The target is a SpoIIAA-like protein from Alphaproteobacteria.

Target sequence: MLKIENITSNIVKVTVPETLKADDFQQMAPQADALIQKHGKIKLLVNASQFNGWENITAFARHMRFAKSHHQKIERAALIAGHTWQHWVAGIVRIFVHPEIKVYDKNQQKEAMQWLDGK

Starting minibinder: DDEEARALDRLAQRLIRRGAALSPRIRRAYDRGDDERGERLWSRQFDLLSAAMGILMHLEQRRRAQ

Predicted starting complex, target first:
């Protein structure tokens, strides 16, 4: 199940399940909105180390709409990648360029938190 | 049907190439402190790559159903 929790200050951890479903975003959206309302902007630690894809195209479309509609409220995002990602997913994700979004390997969680804590 | 799948794959690869071609322009915009241009280019890259991912996911689901 997709889980979201405030771990310290405005840093929010998102735990991504092996398979993302459309209902995951319906359930997470109000929680994410409440945290954004509380903090204004949030920093994300996204643990996608176990992620292996979307259940269907609806889940993917909801994920992309959610990501784009919320990105301006995200101060920084550290994405923890997994080695089980499908080849084309990993290839495309690494093309994205944004100075406040960084991708880390699963053994780099301390580095990800240090970056999120930094100013 | 096979020809349709190959056409969709070619479209997805074109979208990926167009999205990837934006990367040096995005990096230059942020390096110059032009965040507004960087965000605009990033939004375009996001749209191109998301469309490509949607096509590839559709093709993956077709292959698994066969």
């Amino acid at each position: 199940m997709l889980k979201i929790e405030n771990i310290t200050s405005n840093i929010v951890k998102v735990t991504v399940p092996e398979t993302l479903k459309a209902d995951d975003f319906q359930q997470m959206a109000p929680q994410a909105d409440a945290l954004i309302q509380k903090h204004g902007k949030i920093k994300l630690l996204v643990n996608a180390s176990q992620f292996n894809g979307w259940e269907n195209i609806t889940a993917f479309a909801r994920h992309m709409r959610f990501a784009k509609s919320h990105h301006q409220k995200i101060e920084r995002a550290a994405l923890i990648a997994g080695h089980t990602w499908q080849h084309w997913v990993a290839g495309i994700v690494r093309i994205f360029v944004h100075p406040e979004i960084k991708v880390y390997d699963k053994n780099q969680q301390k580095e990800a938190m240090q970056w999120l804590d930094g100013k | 049907d096979d020809e349709e799948a190959r056409a969709l794959d070619r479209l997805a690869q074109r979208l990926i190439r167009r999205g990837a071609a934006l990367s040096p322009r995005i990096r230059r915009a942020y390096d110059r402190g032009d965040d507004e241009r960087g965000e605009r280019l990033w939004s375009r890259q996001f749209d191109l790559l998301s469309a490509a991912m949607g096509i590839l996911m559709h093709l993956e689901q077709r292959r698994r159903a066969q």

All structures and binding effects described here are computed estimates, and only experiments could confirm them.

What happens when the binder's second helix takes the swap Met53Tyr? The modelled interface deteriorates sharply. Tyrosine meets the same target residues as methionine (Trp54, Phe60, Trp88 and Ile92), but binder Ile16 and Leu49 lose touch with target Ile92. A rigid ring with a polar tip may fit this greasy patch poorly enough to displace its neighbours.

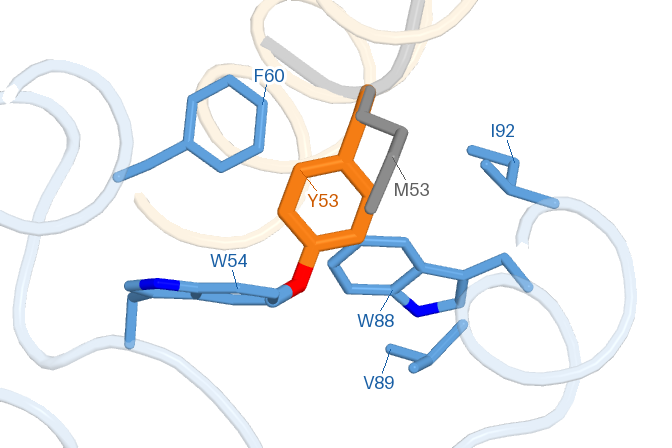
Met53Tyr beside target Trp54, Phe60, Trp88 and Ile92, with the old side chain gray, the new one orange and target residues blue. Dashes in these pictures mark polar contacts in a single prediction; some don't hold up in repeat predictions, and the text doesn't count them.

How does the same swap fare a helical turn along, as Met57Tyr? It is predicted to improve binding, and this candidate becomes the parent sequence, the base for further swaps. Methionine lies against target Trp54, Asn56, Ile57 and Phe60, whereas tyrosine rests on loop residues Gly53 and Trp54 and hydrogen-bonds to the latter's backbone. Binder Arg64 also bonds to target Asn52, so polar links to this loop may explain the gain.

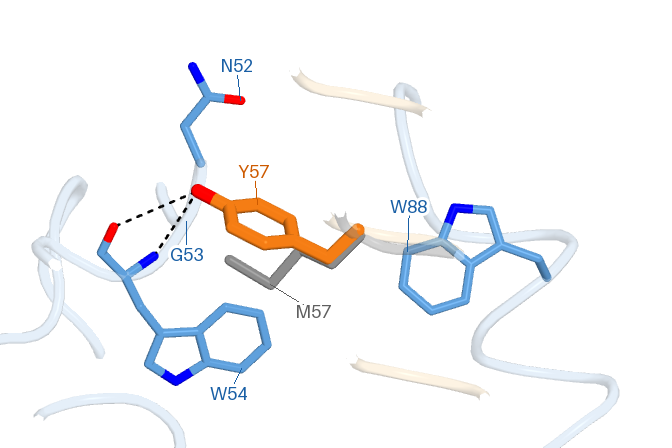
Met57Tyr near target Asn52, Gly53, Trp54 and Trp88, with the old binder overlaid on the new pose.

What if Ser50Ala is paired with Tyr57Met? The modelled interface improves, and both swaps enter the parent sequence. Alanine keeps serine's contact with target Met64, while the restored methionine now nestles among target Phe51, Asn52, Trp54, Trp85 and Trp88. Binder Tyr30, Gln45 and Gln61 gain hydrogen bonds. Only Ala50 separates this candidate from the start, so it accounts for the advantage over that sequence, plausibly because a methyl group suits both a helix and a nonpolar neighbour.

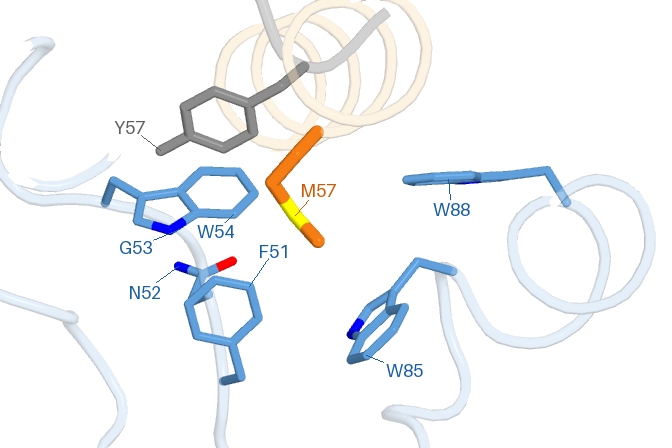
Tyr57Met among target Phe51, Asn52, Trp54, Trp85 and Trp88.

What do Met53Ile and Met57His do together? They are predicted to impair binding. Ile53 keeps the contacts with target Trp88 and Ile92. His57 stays on target Trp54 and Trp88 and adds Gly53, but gives up Phe51, Asn52 and Trp85. The more polar histidine may suit this aromatic cluster less well, though the two swaps are not tested separately.

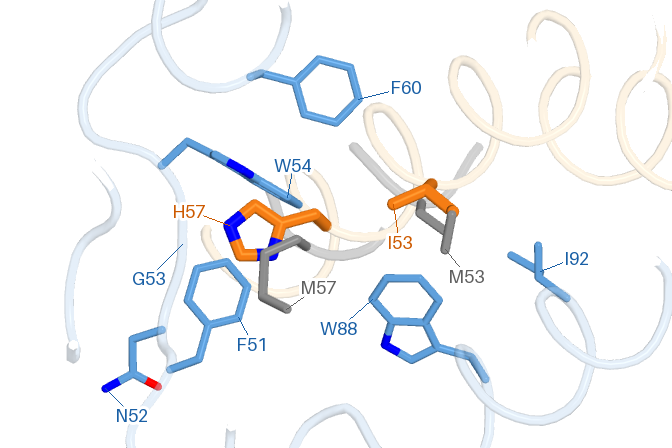
Met53Ile and Met57His with target Phe51, Trp54, Trp88 and Ile92.

How does the middle of the second helix respond to Gln45Met and Phe46Ile? The modelled interface deteriorates badly, and the binder shifts position. Met45 touches target Phe96 but cannot make glutamine's hydrogen bond to the Val97 backbone. Where Phe46 spans target Met64, Ala67, Lys68 and Phe96, isoleucine reaches only Met64. Binder Ser23, Tyr30 and Glu39 lose hydrogen bonds too, suggesting that the pair unseats a wider region.

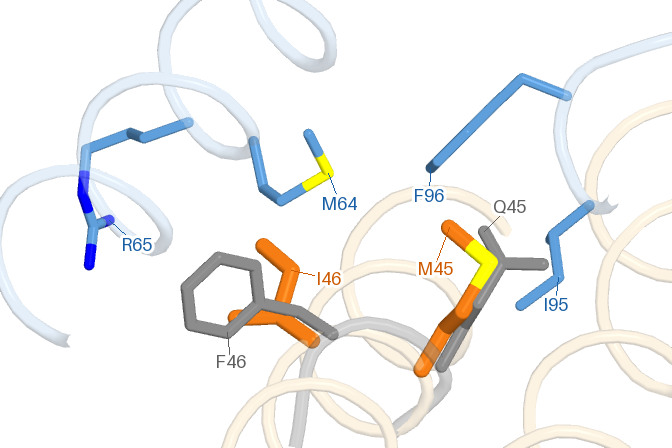
Gln45Met and Phe46Ile near target Met64, Arg65, Ile95 and Phe96, with the old binder overlaid on the new pose.

What is the effect of Trp42Leu alone? It is predicted to impair binding severely. Tryptophan lies against target Lys68, His71 and His98 and donates a hydrogen bond to the His98 backbone. Leucine still touches both histidines but loses Lys68 and that bond, while binder Tyr30 and Glu39 lose their bonds to the histidines. This site appears to favor a broad ring over a smaller aliphatic group.

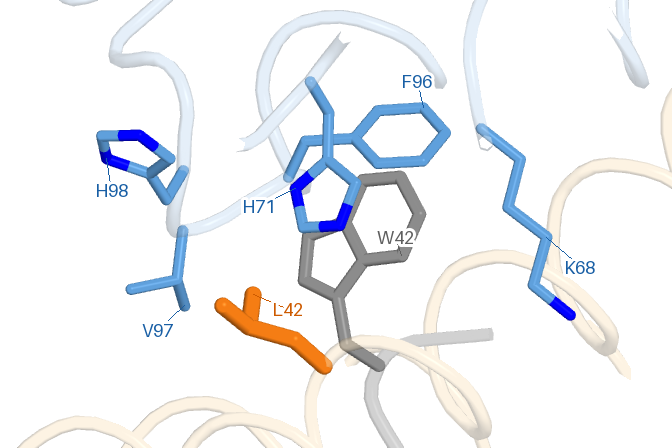
Trp42Leu beside target Lys68, His71 and His98.

Where do Leu49Met, Gln61Leu and Arg64Ser take the design? Here the modelled interface deteriorates. Met49 keeps leucine's target partners, Ile92, Ile95 and Phe96. Near the end of the helix, Leu61 touches target Asn52 without glutamine's hydrogen bond, and Ser64 drops arginine's bond to the same residue. Binder Gln45 also loses its bond to target Val97. The missing polar links are a plausible cause, but no single swap can be blamed.

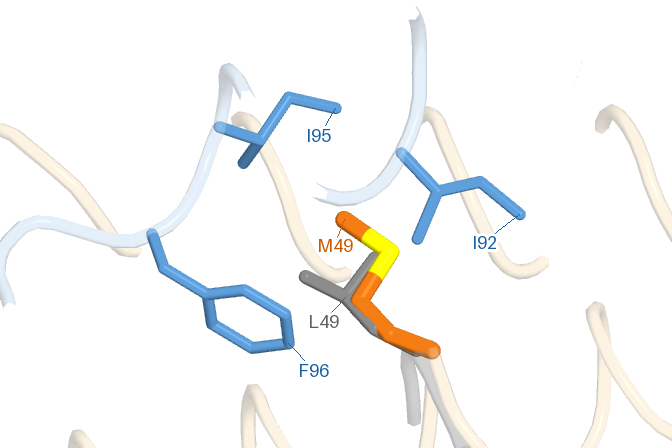
Leu49Met against target Ile92, Ile95 and Phe96.

What about Ala20Ile in the first helix, with Glu39Ser and Ala50Ile in the second? This combination is predicted to impair binding greatly. Ile20 stays on target Ile95, and Ile50 touches target Phe60 as well as Met64. Ser39 only grazes target Gln72, where glutamate bonds to both His71 and Gln72. Binder Tyr30 and Gln45 also lose hydrogen bonds. The shorter serine, crowding by the isoleucines, or both could be responsible.

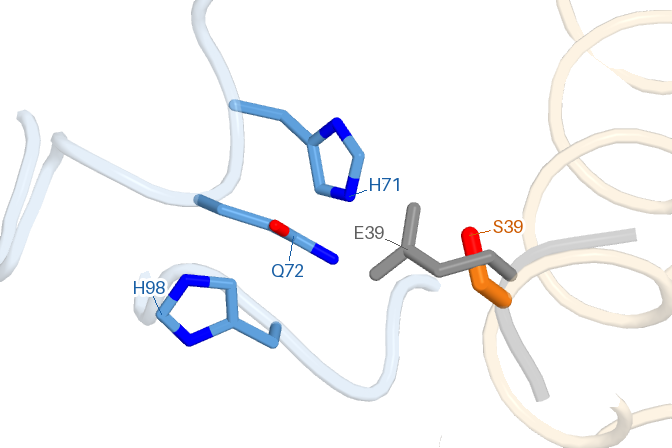
Glu39Ser near target His71, Gln72 and His98.

How does a candidate with Asp1Ser, Phe46Leu and Met53Ile compare? The modelled interface improves, and all three swaps join the parent sequence. Binder position 1 has no lasting target contact in either form. Leu46 keeps target Met64, Lys68 and Phe96 but not Ala67, and Ile53 adds target Val89 to Trp88 and Ile92. Binder Ala50 now reaches target Phe60, although binder Tyr30 and Ser43 each lose a hydrogen bond. Snugger nonpolar packing may outweigh those losses, with the credit belonging to the combination.

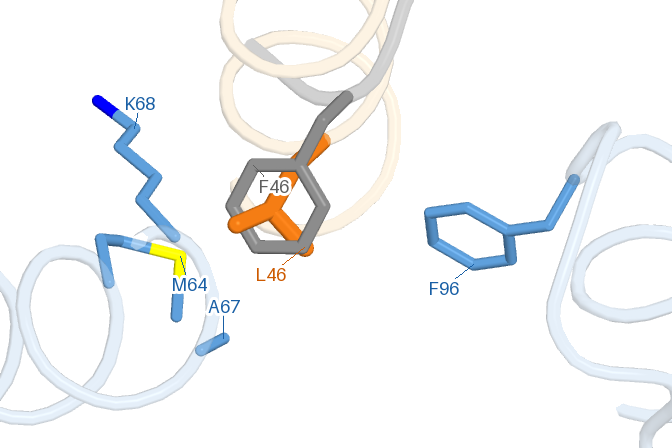
Phe46Leu among target Met64, Ala67, Lys68 and Phe96.

What comes of removing a side chain with Glu60Gly? Predicted binding is essentially unchanged, and the parent sequence stays. This glutamate, late in the second helix, only brushes target Thr84 and Trp88, so glycine's lack of contact probably costs little.

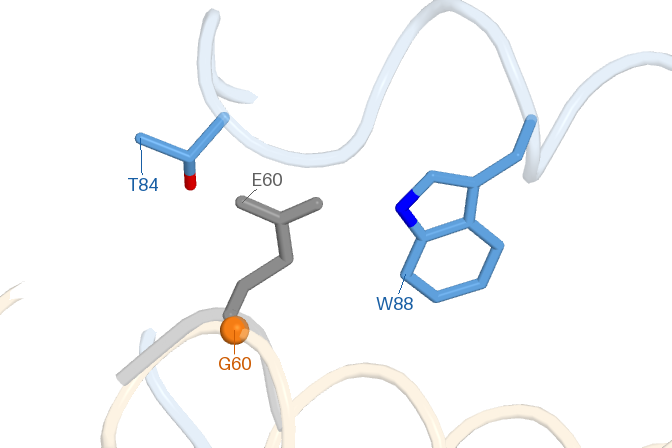
Glu60Gly near target Thr84 and Trp88.

How do Ser23Tyr and Trp42His work out as a pair? The modelled interface deteriorates steeply. In the first helix, Tyr23 leans on target Val97, giving up serine's hydrogen bond to the Ile95 backbone. His42 bonds to target His71 and touches Val97, but lacks tryptophan's contacts with Ala67 and Lys68 and its bond to the His98 backbone. Each swap removes a link to the target's main chain, and either loss could matter.

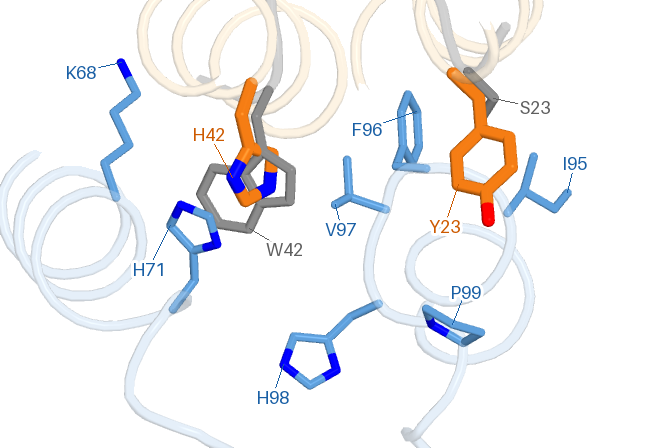
Ser23Tyr and Trp42His with target Lys68, His71, Ile95, Val97 and His98.

What if two charged residues become leucines, through Arg27Leu and Glu39Leu? The pair is predicted to impair binding drastically, and no reliable bound arrangement emerges. In the parent sequence, Arg27 rests on target Val97 and Glu39 bonds to target His71 and Gln72. A leucine side chain cannot form those bonds, which may contribute, but there are no trustworthy new contacts to interpret.

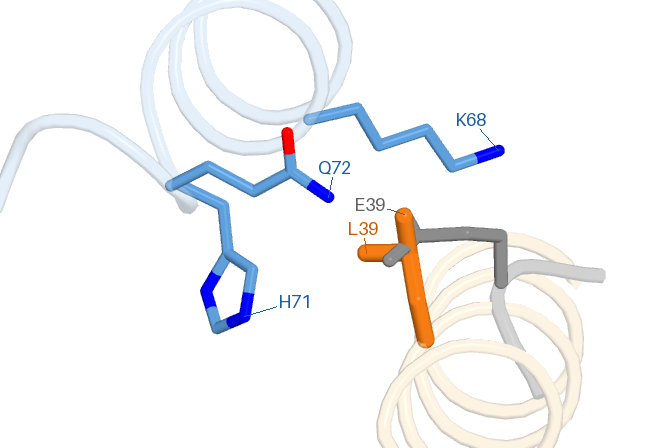
Glu39Leu with target Lys68, His71 and Gln72.

What follows from Arg27Gly with Leu49Ala? The modelled interface deteriorates by a wide margin. Position 27 loses target Val97, as does its binder neighbour Ile26. Ala49 retains target Phe96 but falls short of Ile92 and Ile95. Both swaps probably leave nonpolar surface uncovered, and glycine may also loosen the first helix.

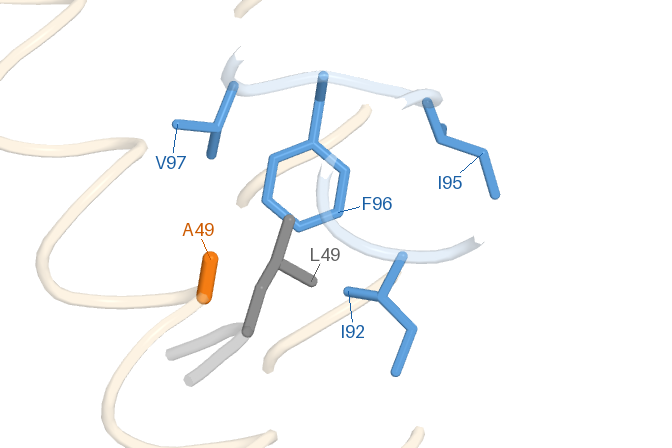
Leu49Ala beside target Ile92, Ile95, Phe96 and Val97.

How does the binder take Trp42Phe, Leu46Phe and Gln61Lys? The modelled interface holds about level, so the parent sequence is kept. Phe42 contacts target His71 and Phe96 without tryptophan's backbone bond, and Phe46 regains target Ala67. Lys61 skims target Asn52 and Trp54, losing glutamine's bonds to Asn52. New hydrogen bonds from binder Ser43 to target Lys68 and from binder Arg64 to target Thr84 may compensate. In this company, at least, phenylalanine seems adequate at position 42.

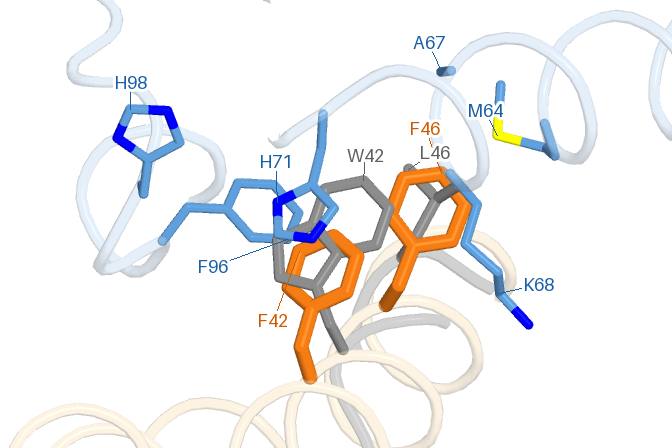
Trp42Phe and Leu46Phe among target Met64, Ala67, Lys68, His71, Phe96 and His98.

What happens with Ser23Glu and Glu39Tyr? These swaps are predicted to impair binding heavily, leaving no dependable model of the complex. The parent sequence uses Ser23 to bond to the target's Ile95 backbone and Glu39 to bond to its His71 and Gln72. A longer, charged residue at the first site or a bulky ring at the second might disrupt those links, though no new contacts can confirm this.

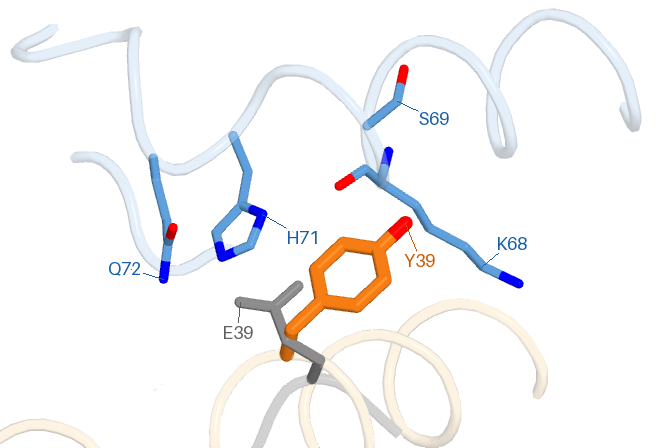
Glu39Tyr with target Lys68, Ser69, His71 and Gln72.

How does Met57Tyr behave in the current parent sequence? The modelled interface deteriorates. Tyrosine keeps target Trp85 and Trp88, adds Gly53 and hydrogen-bonds to Asn52, but it loses Phe51. Binder Gln61 meanwhile loses its bond to the target's Asn52 backbone. The same swap helps the starting design, so its value depends on context: here it may compete with Gln61 for a loop that is already engaged.

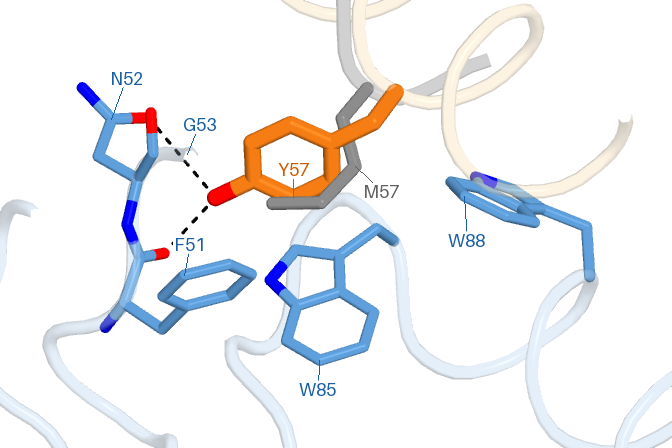
Met57Tyr among target Phe51, Asn52, Gly53, Trp85 and Trp88.

What does Asp47Trp do midway along the second helix? Predicted binding stays about the same, and the swap is not kept. Aspartate's salt bridge to target Lys68 gives way to tryptophan packing against target Phe60, Ala61 and Met64, while binder Leu46 trades target Lys68 for Ala67. The added nonpolar contact may roughly repay the lost charge pair.

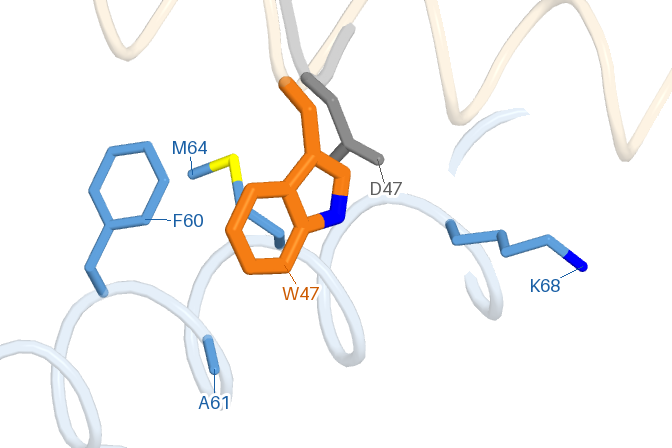
Asp47Trp near target Phe60, Ala61, Met64 and Lys68.

The best candidate overall differs from the start by Asp1Ser, Phe46Leu, Ser50Ala and Met53Ile. Its interface is modelled with confidence, and it is predicted to bind far better than the starting design.

Final sequence: SDEEARALDRLAQRLIRRGAALSPRIRRAYDRGDDERGERLWSRQLDLLAAAIGILMHLEQRRRAQ

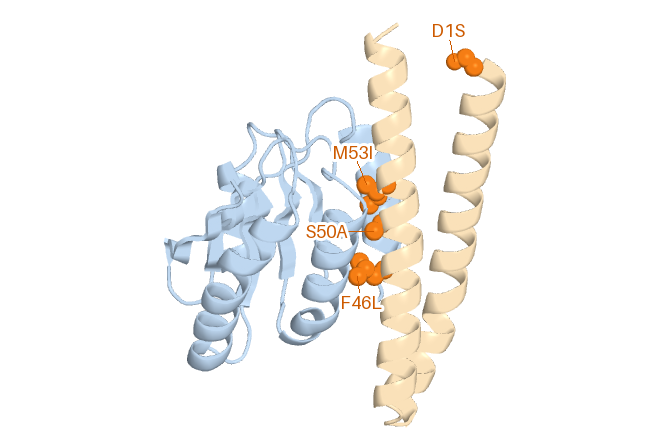
The whole final complex, with the target pale blue, the binder pale orange and side chains that differ from the start as orange spheres.

For this target, the predictions favor a closely fitted nonpolar stripe along the binder's second helix. Leu46, Leu49, Ala50 and Ile53 cover target Phe60, Met64, Trp88, Val89, Ile92, Ile95 and Phe96. Alanine is preferred to serine at position 50, leucine or phenylalanine serves at 46, and isoleucine or methionine suits 53, where tyrosine is best avoided. In the final setting, flexible Met57 is favored over tyrosine beside target Phe51, Trp85 and Trp88. From the first helix, Ile16, Ala20, Ile26 and Arg27 add cover over target Ile92, Ile95 and Val97.

Around that stripe, the predictions favor a large aromatic residue at binder position 42, either tryptophan or, with accompanying swaps, phenylalanine, and strongly disfavor leucine. They also favor keeping the binder's hydrogen-bonding residues: small Ser23 for the target's Ile95 backbone, Glu39 for its His71 and Gln72, and Gln45 for its Val97 backbone. Candidates that replace these, or trim Arg27 and Leu49, all fare much worse in the models, though each carries more than one swap. Binder positions 47 and 60 look more forgiving, with little predicted effect from the swaps tried there.